Student: The target is UPF0102 protein Greene101449_662, from Candidatus Peregrinibacteria.

Target sequence: MADHLITGRNGEDVAMRYLLTSGYGLLGRNVRIARDELDLIVYDPVDGVIVFVEVKSRTINDPDFTPLLNFTDDKRACVARAAQRWIADQEKEWGWRIDLVLVAEGKVIDHLKDVNN

Starting minibinder: MRVFSEAARRPLSPEVIEAFVRIAREQYGEEVAEIYKEQLRSDDPEVRMRAAAGIHFALAILNKELGDRFAEVARENGLYEDFMSFAKQ

This is the structural model for those sequences.
């Protein structure tokens, strides 16, 4: 039981640690909004925006596989919808973006910024 | 070039670090607070101030009382303007 839960949460925990050590401020983890879920919400004080972070864990054994191919249009729309609702509940209209953080073998292997075009 | 105040360029005293970390611990619990503690102990003033600014602005969004207490510690130690250097306005 713990092993499969730890594997899933380990990926998000790895991403969270990476983001916090990179200077982001933690706003939320596993935030449910209606039927959608936001993996991590952080604040970027350098850019002055809210960042909704989707965490993707992968095996390293497929070097031909690109991270963006697994972040589908449907998933982008779900994340963007949840992000917009979270933003609407704030007292201020914050600038925001969506980032993708890729985790493999217990570490962040890529951080793709502003993937919601 | 960004120039930090003398207060920000000096290592933070253990007392100041604990004051910041205690506030972060109230919001986030021990695990996250320890991550921030590591950053606040960094030898690099940019790492320290980036971490503190991140905590401050996140708390200001999440919990005004804790954000105000965090800002108060920063002001008492001459660090508040260094935090605000990371804000765009």
């Amino acid at each position: 039981m713990a092993d499969h839960l730890i594997t899933g949460r380990n990926g998000e925990d790895v991403a969270m640690r990476y983001l916090l050590t990179s200077g982001y401020g933690l706003l939320g983890r596993n935030v449910r909004i209606a039927r959608d879920e936001l993996d991590l919400i952080v604040y970027d004080p350098v850019d002055g925006v809210i960042v909704f972070v989707e965490v993707k864990s992968r095996t390293i054994n497929d070097p031909d596989f690109t991270p963006l191919l697994n972040f589908t249009d449907d998933k982008r729309a779900c994340v963007a919808r949840a992000a917009q609702r979270w933003i609407a509940d704030q007292e201020k209209e914050w600038g925001w973006r969506i980032d993708l953080v890729l985790v493999a073998e217990g570490k962040v292997i890529d951080h793709l910024k502003d993937v919601n075009n | 070039m960004r120039v930090f105040s003398e207060a920000a360029r000096r290592p933070l005293s253990p007392e100041v670090i604990e004051a910041f970390v205690r506030i972060a611990r109230e919001q986030y619990g021990e695990e996250v607070a320890e991550i921030y503690k590591e950053q606040l102990r960094s030898d690099d003033p940019e790492v320290r101030m980036r971490a503190a600014a991140g905590i401050h602005f996140a708390l200001a969004i999440l919990n005004k009382e804790l954000g105000d207490r965090f800002a108060e510690v920063a002001r008492e130690n001459g660090l508040y303007e260094d935090f605000m250097s990371f804000a765009k306005q």

Tutor: Every structure and binding outcome here is computed from a model, not measured.

Student: What do I61L and F86T in the binder do to target engagement?

Tutor: Probably nothing overall. In helix 3, Leu61 keeps isoleucine's hydrophobic contacts with target Leu27 and Trp94 but misses Tyr43. In helix 5, Thr86 only grazes target Pro45, which phenylalanine rested against. Binder Ala53 and Ala87 now meet that proline, perhaps compensating. The starting design remains the incumbent, the one to beat.

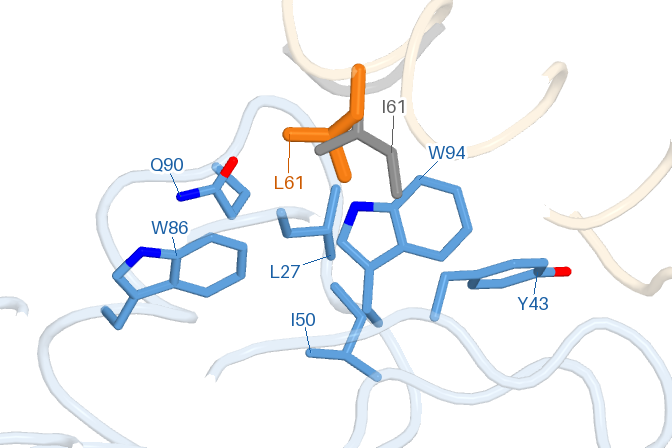
I61L near target Leu27, Tyr43 and Trp94, with the old side chain gray, the new one orange and target residues blue. These views use one predicted model apiece and draw its polar contacts as dashes; some don't hold up in repeat predictions, and the text doesn't count them.

Student: Would I35W with A58Y be a gain or a loss for binding?

Tutor: A large predicted loss, so both are dropped. Binder Ile35, in helix 2, lies against target Arg17 and Leu20, and Ala58, in helix 3, against target Gly25. The mutant has no reliable modelled placement, so its contacts are unknown. Either bulky ring might keep the surfaces apart.

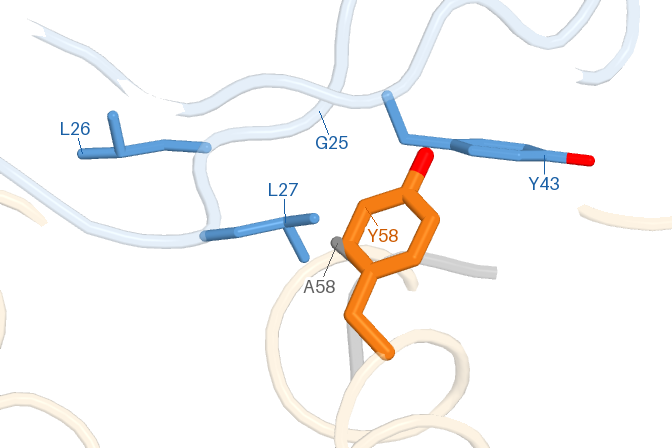
A58Y with target Gly25, Leu26, Leu27 and Tyr43.

Student: Are A58I and F86L likely to strengthen binding?

Tutor: No, they probably weaken it greatly. Ile58 reaches beyond target Gly25 to Leu27 and Tyr43, while Leu86 lets go of target Pro45. Binder Tyr28 loses its packing and backbone hydrogen bond with target Leu26, and binder Val32 leaves target Met16. A larger residue at 58 may wedge the neighboring helices away. The incumbent stays.

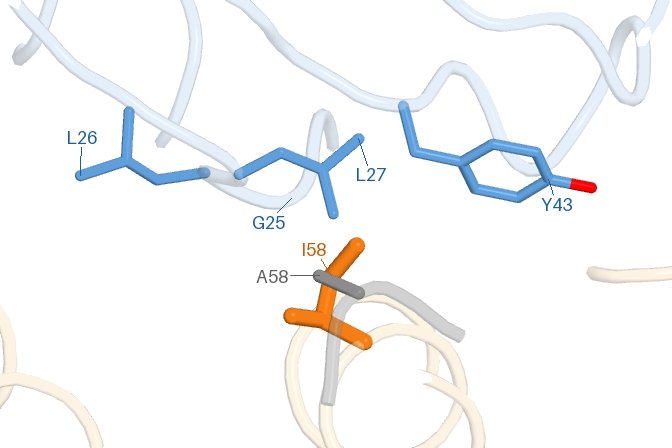
A58I beside target Gly25, Leu27 and Tyr43.

Student: Briefly, how do F57M and A58L change binding?

Tutor: They erode it sharply in the prediction, and neither is kept. Met57, in helix 3, retains phenylalanine's contacts with target Tyr43 and Pro45, and Leu58 adds target Leu27 and Tyr43. But the binder shifts, and its Tyr28 and Val32 lose the same contacts as before. Each enlargement of Ala58 comes with another change, yet together they suggest little room above target Gly25.

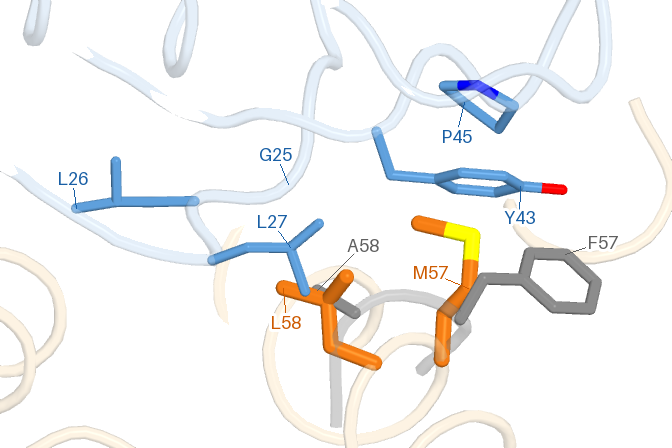
A58L and F57M near target Gly25, Leu27, Tyr43 and Pro45.

Student: E30D with A51V: good idea or bad idea for binding?

Tutor: Good idea, as predicted affinity rises. Position 30, in helix 2, has no lasting target contact with either acid. In helix 3, Val51 brushes target Leu20, Thr21 and Gly23, where alanine made no stable contact. It may fill a small gap, though such light touches hardly explain the gain. This mutant becomes the incumbent.

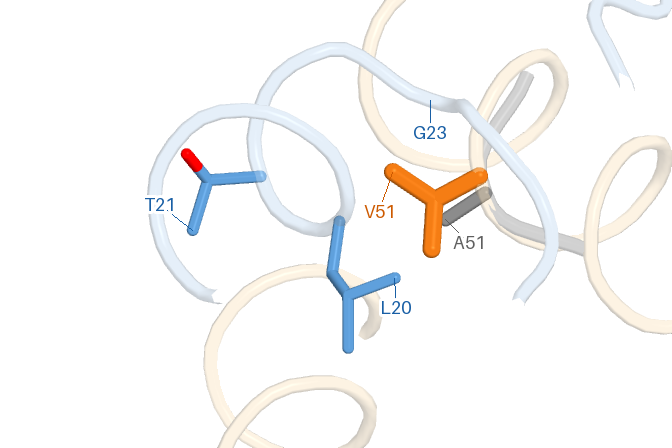
A51V near target Leu20, Thr21 and Gly23.

Student: What do you predict for Y28F plus I61V?

Tutor: Probably much weaker engagement, so both are discarded. Phe28, in helix 1, still lies against target Leu26 but lacks the hydroxyl that bonded to its backbone. Val61 keeps target Leu27 and Trp94 and loses Tyr43. A salt bridge from binder Glu31 to target Arg29 also goes. Leu61 gave up Tyr43 without evident cost, so that alone seems an insufficient explanation.

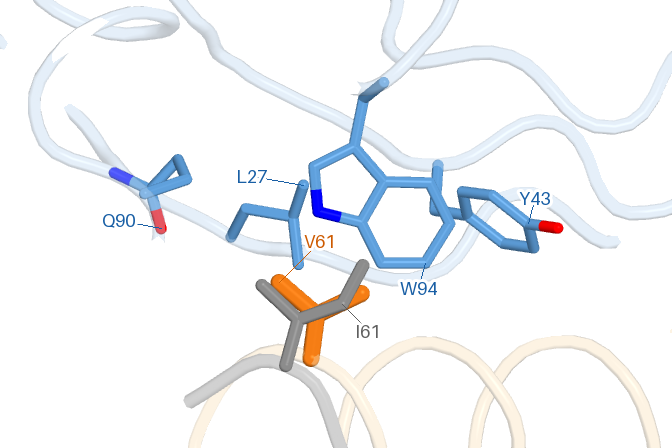
I61V with target Leu27, Tyr43 and Trp94.

Student: Would I35L and Y36W be a gain or a loss?

Tutor: Neither, in the model. Leu35 keeps target Arg17 and Leu20 and adds Thr21. Trp36, also in helix 2, still covers target Leu20 and hydrogen-bonds to its backbone, whereas tyrosine bonded to Leu26's. Binder Glu31 swaps its salt bridge from target Arg29 to Arg17, and binder Val32 loses target Met16 and Leu26. These trades may cancel, and the incumbent stands.

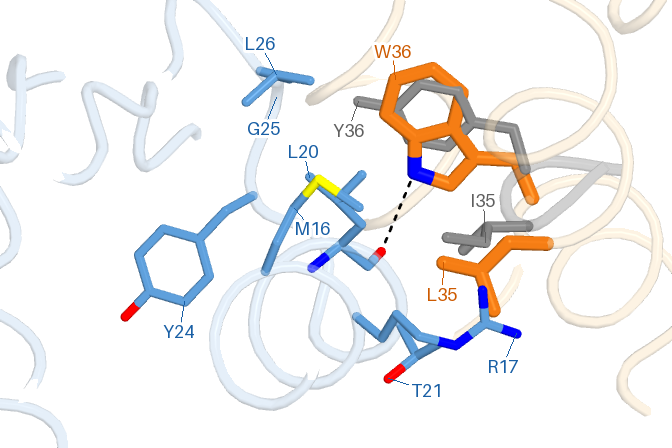
Y36W and I35L near target Arg17, Leu20, Thr21 and Leu26.

Student: Is Q39Y with G54Y likely to strengthen binding?

Tutor: No, it probably weakens it, and neither carries forward. Tyr39, in helix 2, meets target Thr21 as glutamine did. In helix 3, Gly54 only skimmed the target, while Tyr54 presses against its Gly23, Tyr24 and Pro45. The added bulk may displace neighbors: binder Ile35 loses target Leu20, Arg50 loses target Gly23, and Tyr36 loses its bond to target Leu26.

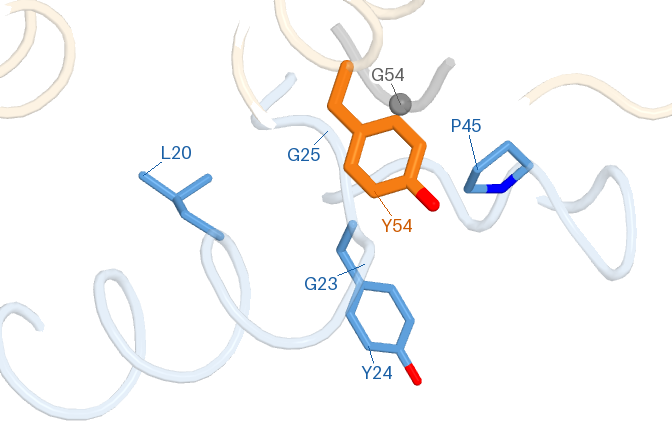
G54Y among target Gly23, Tyr24 and Pro45.

Student: How do Y36F and E38D affect binding?

Tutor: They leave predicted binding as is. Phe36 stays against target Leu20 without the hydrogen bond to Leu26. In helix 2, the shorter Asp38 gives up glutamate's salt bridge to target Arg17. Binder Arg50 gains a bond to target Thr21's backbone, while binder Ile35 slips off target Leu20. Neither lost polar link looks essential. The incumbent is unchanged.

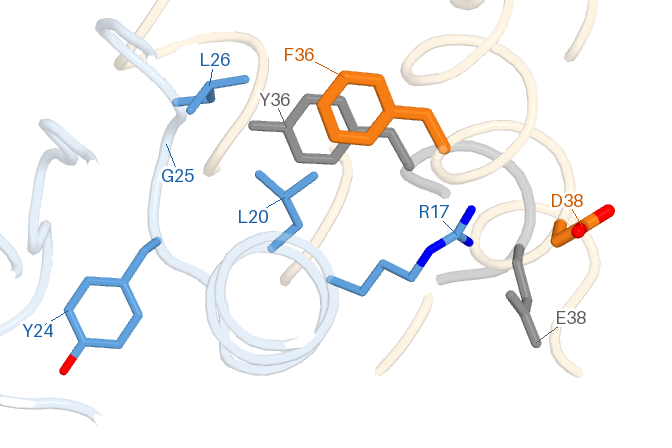
Y36F and E38D near target Arg17, Leu20 and Leu26.

Student: M1Q and R50K: good idea or bad?

Tutor: Good idea, with affinity expected to rise. The binder's first residue forms no persistent target contact either way. Lys50, in helix 3, keeps arginine's contact with target Gly23 and adds Val46, and binder Ala58 now meets target Leu27. A closer fit may be responsible, though neither change is tested alone. This mutant is the new incumbent.

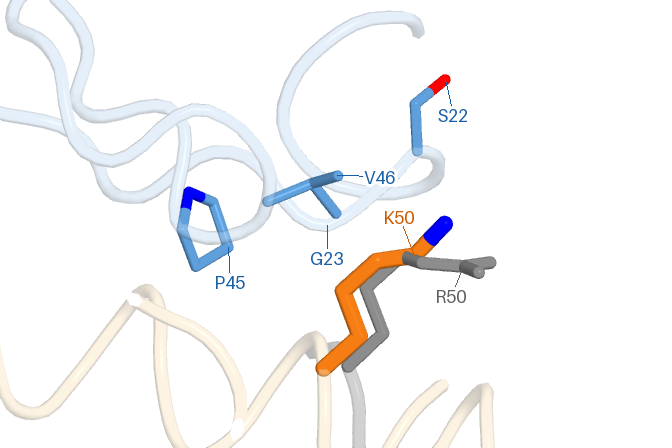
R50K near target Gly23, Pro45 and Val46.

Student: What should I61V with L62F do to engagement?

Tutor: Probably weaken it greatly, so the incumbent holds. Val61 keeps target Tyr43 and Trp94 but loses Leu27, which its helix 3 neighbor Phe62 touches just as leucine did. Binder Val32 and Ile35 both leave target Leu20, and binder Tyr36 loses its bond to target Tyr24's backbone. The ring may tilt the binder, but Val61 is also suspect, having now appeared twice in large losses.

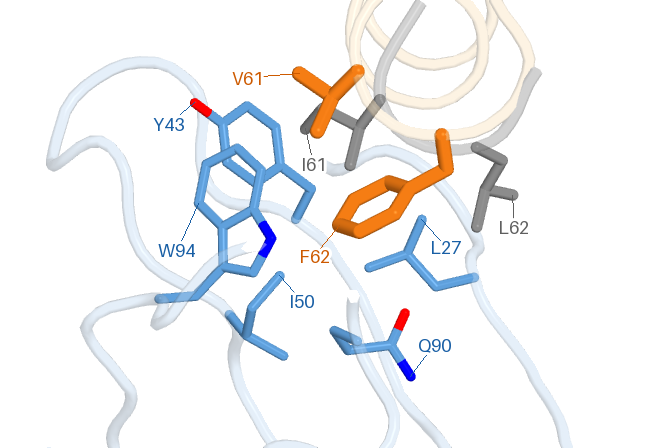
I61V and L62F near target Leu27, Tyr43 and Trp94, with the old binder laid onto the new pose.

Student: Are Y28S and E38Q a gain or a loss?

Tutor: Neither is predicted, and they aren't adopted. Ser28 gives up tyrosine's hydrogen bond and scarcely reaches target Leu26. Gln38 loses what was by now only a faint touch on target Arg17. Binder Ala53 picks up target Pro45. Tyr28 thus seems dispensable here, which argues against blaming the Y28F mutant's loss simply on the missing hydroxyl.

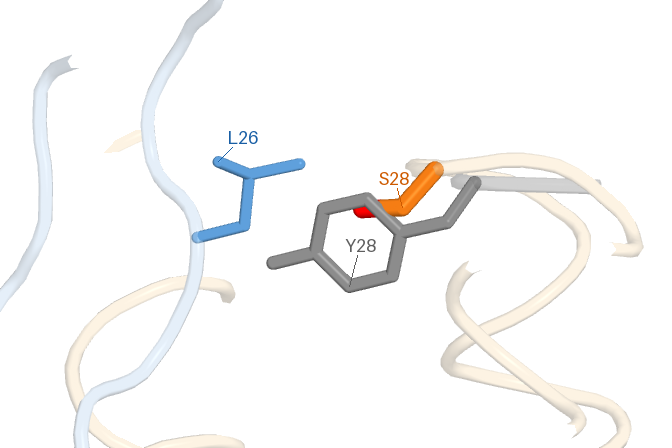
Y28S beside target Leu26.

Student: Are L62V and A87L likely to strengthen binding?

Tutor: No, they probably weaken it, and both are dropped. Val62 still contacts target Leu27, and Leu87, in a loop, grazes target Pro45 as alanine did. As in the L62F mutant, binder Val32 and Ile35 lose target Leu20, and Tyr36 its bond to target Tyr24. Leucine's shape at 62 may help seat the binder, although neither replacement is isolated.

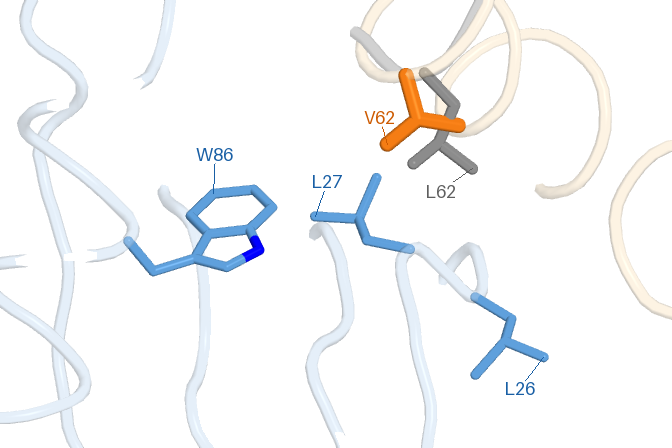
L62V near target Leu26, Leu27 and Trp86.

Student: How do E38W and G54S change binding?

Tutor: They leave it about level in the model. Trp38 finds no lasting target partner in place of Arg17. Ser54 goes beyond glycine's light touch, bonding to target Gly23's backbone and nestling against Tyr24 and Pro45. Binder Gln39 and Lys50 also gain backbone hydrogen bonds, while Tyr36 loses one. A small polar residue apparently fits at 54, but the incumbent stays.

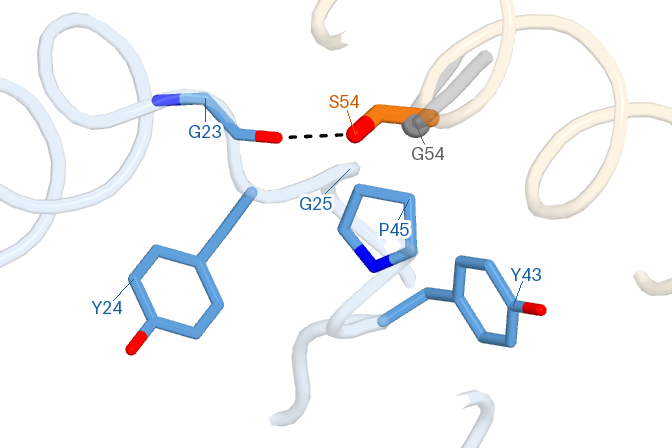
G54S among target Gly23, Tyr24 and Pro45.

Student: Y36Q with K50R: good idea or bad?

Tutor: Neither, really, as predicted binding holds steady. Gln36 loses tyrosine's backbone bonds to target Tyr24 and Leu26 and only skims Leu20. Arg50 touches target Gly23 and Val46 just as lysine does, casting doubt on lysine as the source of the earlier gain. The contacts don't explain why losing Tyr36 costs so little. The incumbent keeps Tyr36 and Lys50.

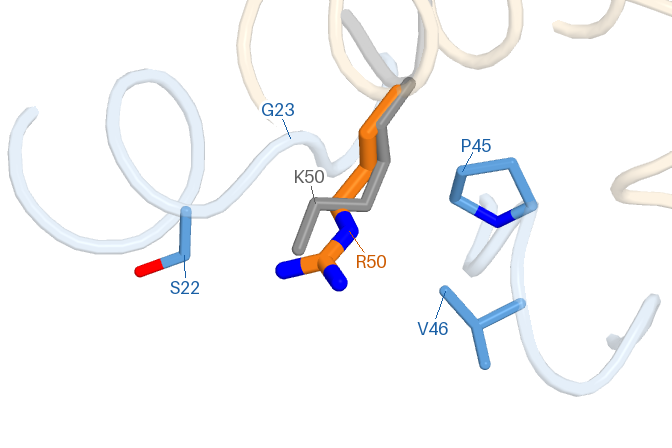
K50R near target Gly23, Pro45 and Val46.

Student: What is the consequence of E38P and I61S for engagement?

Tutor: Probably no change, so neither is kept. Pro38 loses the faint contact with target Arg17. Ser61 abandons target Tyr43 and Trp94 and hardly reaches Leu27. Binder Phe57 gains target Ile50, and binder Lys50 gains target Pro45 and a bond to Ser22's backbone, perhaps compensating. With serine tolerated, smaller size alone cannot explain the Val61 mutants.

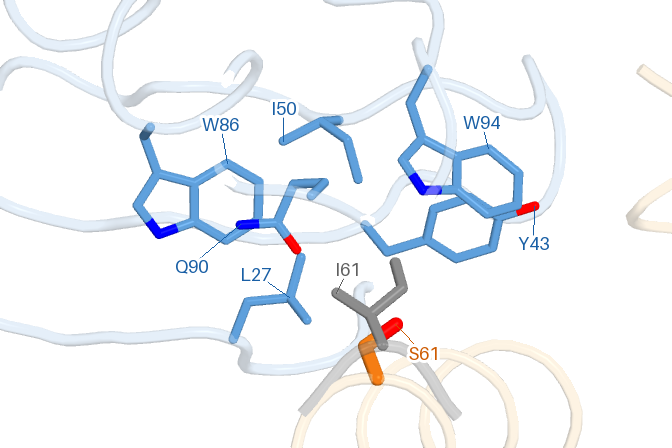
I61S near target Leu27, Tyr43, Ile50 and Trp94.

Student: Which design is best overall?

Tutor: The one carrying M1Q, E30D, R50K and A51V. It has a confidently modelled interface and is predicted to bind better than the start.

Final sequence: QRVFSEAARRPLSPEVIEAFVRIAREQYGDEVAEIYKEQLRSDDPEVRMKVAAGIHFALAILNKELGDRFAEVARENGLYEDFMSFAKQ

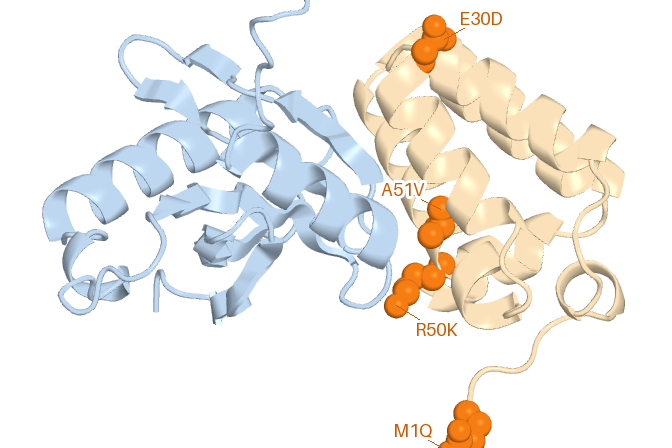
The whole final complex, with the target pale blue, the binder pale orange and side chains that differ from the start as orange spheres.

Student: What does this target want from a binder?

Tutor: The predictions favor a close, mostly hydrophobic fit, though paired changes make each preference an inference. In helix 2, binder Val32 and an isoleucine or leucine at 35 cover the target helix around Leu20, with Gln39 against target Thr21. In helix 3, the favored set is a small alanine at 58 over target Gly25, leucine at 62 against target Leu27, Phe57 against target Tyr43, and Ile61 reaching target Trp94. Glycine or serine suits 54, valine suits 51, and lysine or arginine suits 50. Binder Phe86 covers target Pro45, though threonine is tolerated.

Binder Tyr28 and Tyr36 bond to the target's backbone but appear replaceable, and position 38 is permissive. The predictions most clearly discourage bulk at 58, and less certainly tyrosine at 54, valine at 61 and replacing Leu62. Extra contacts at one position can coincide with a poorer fit everywhere else.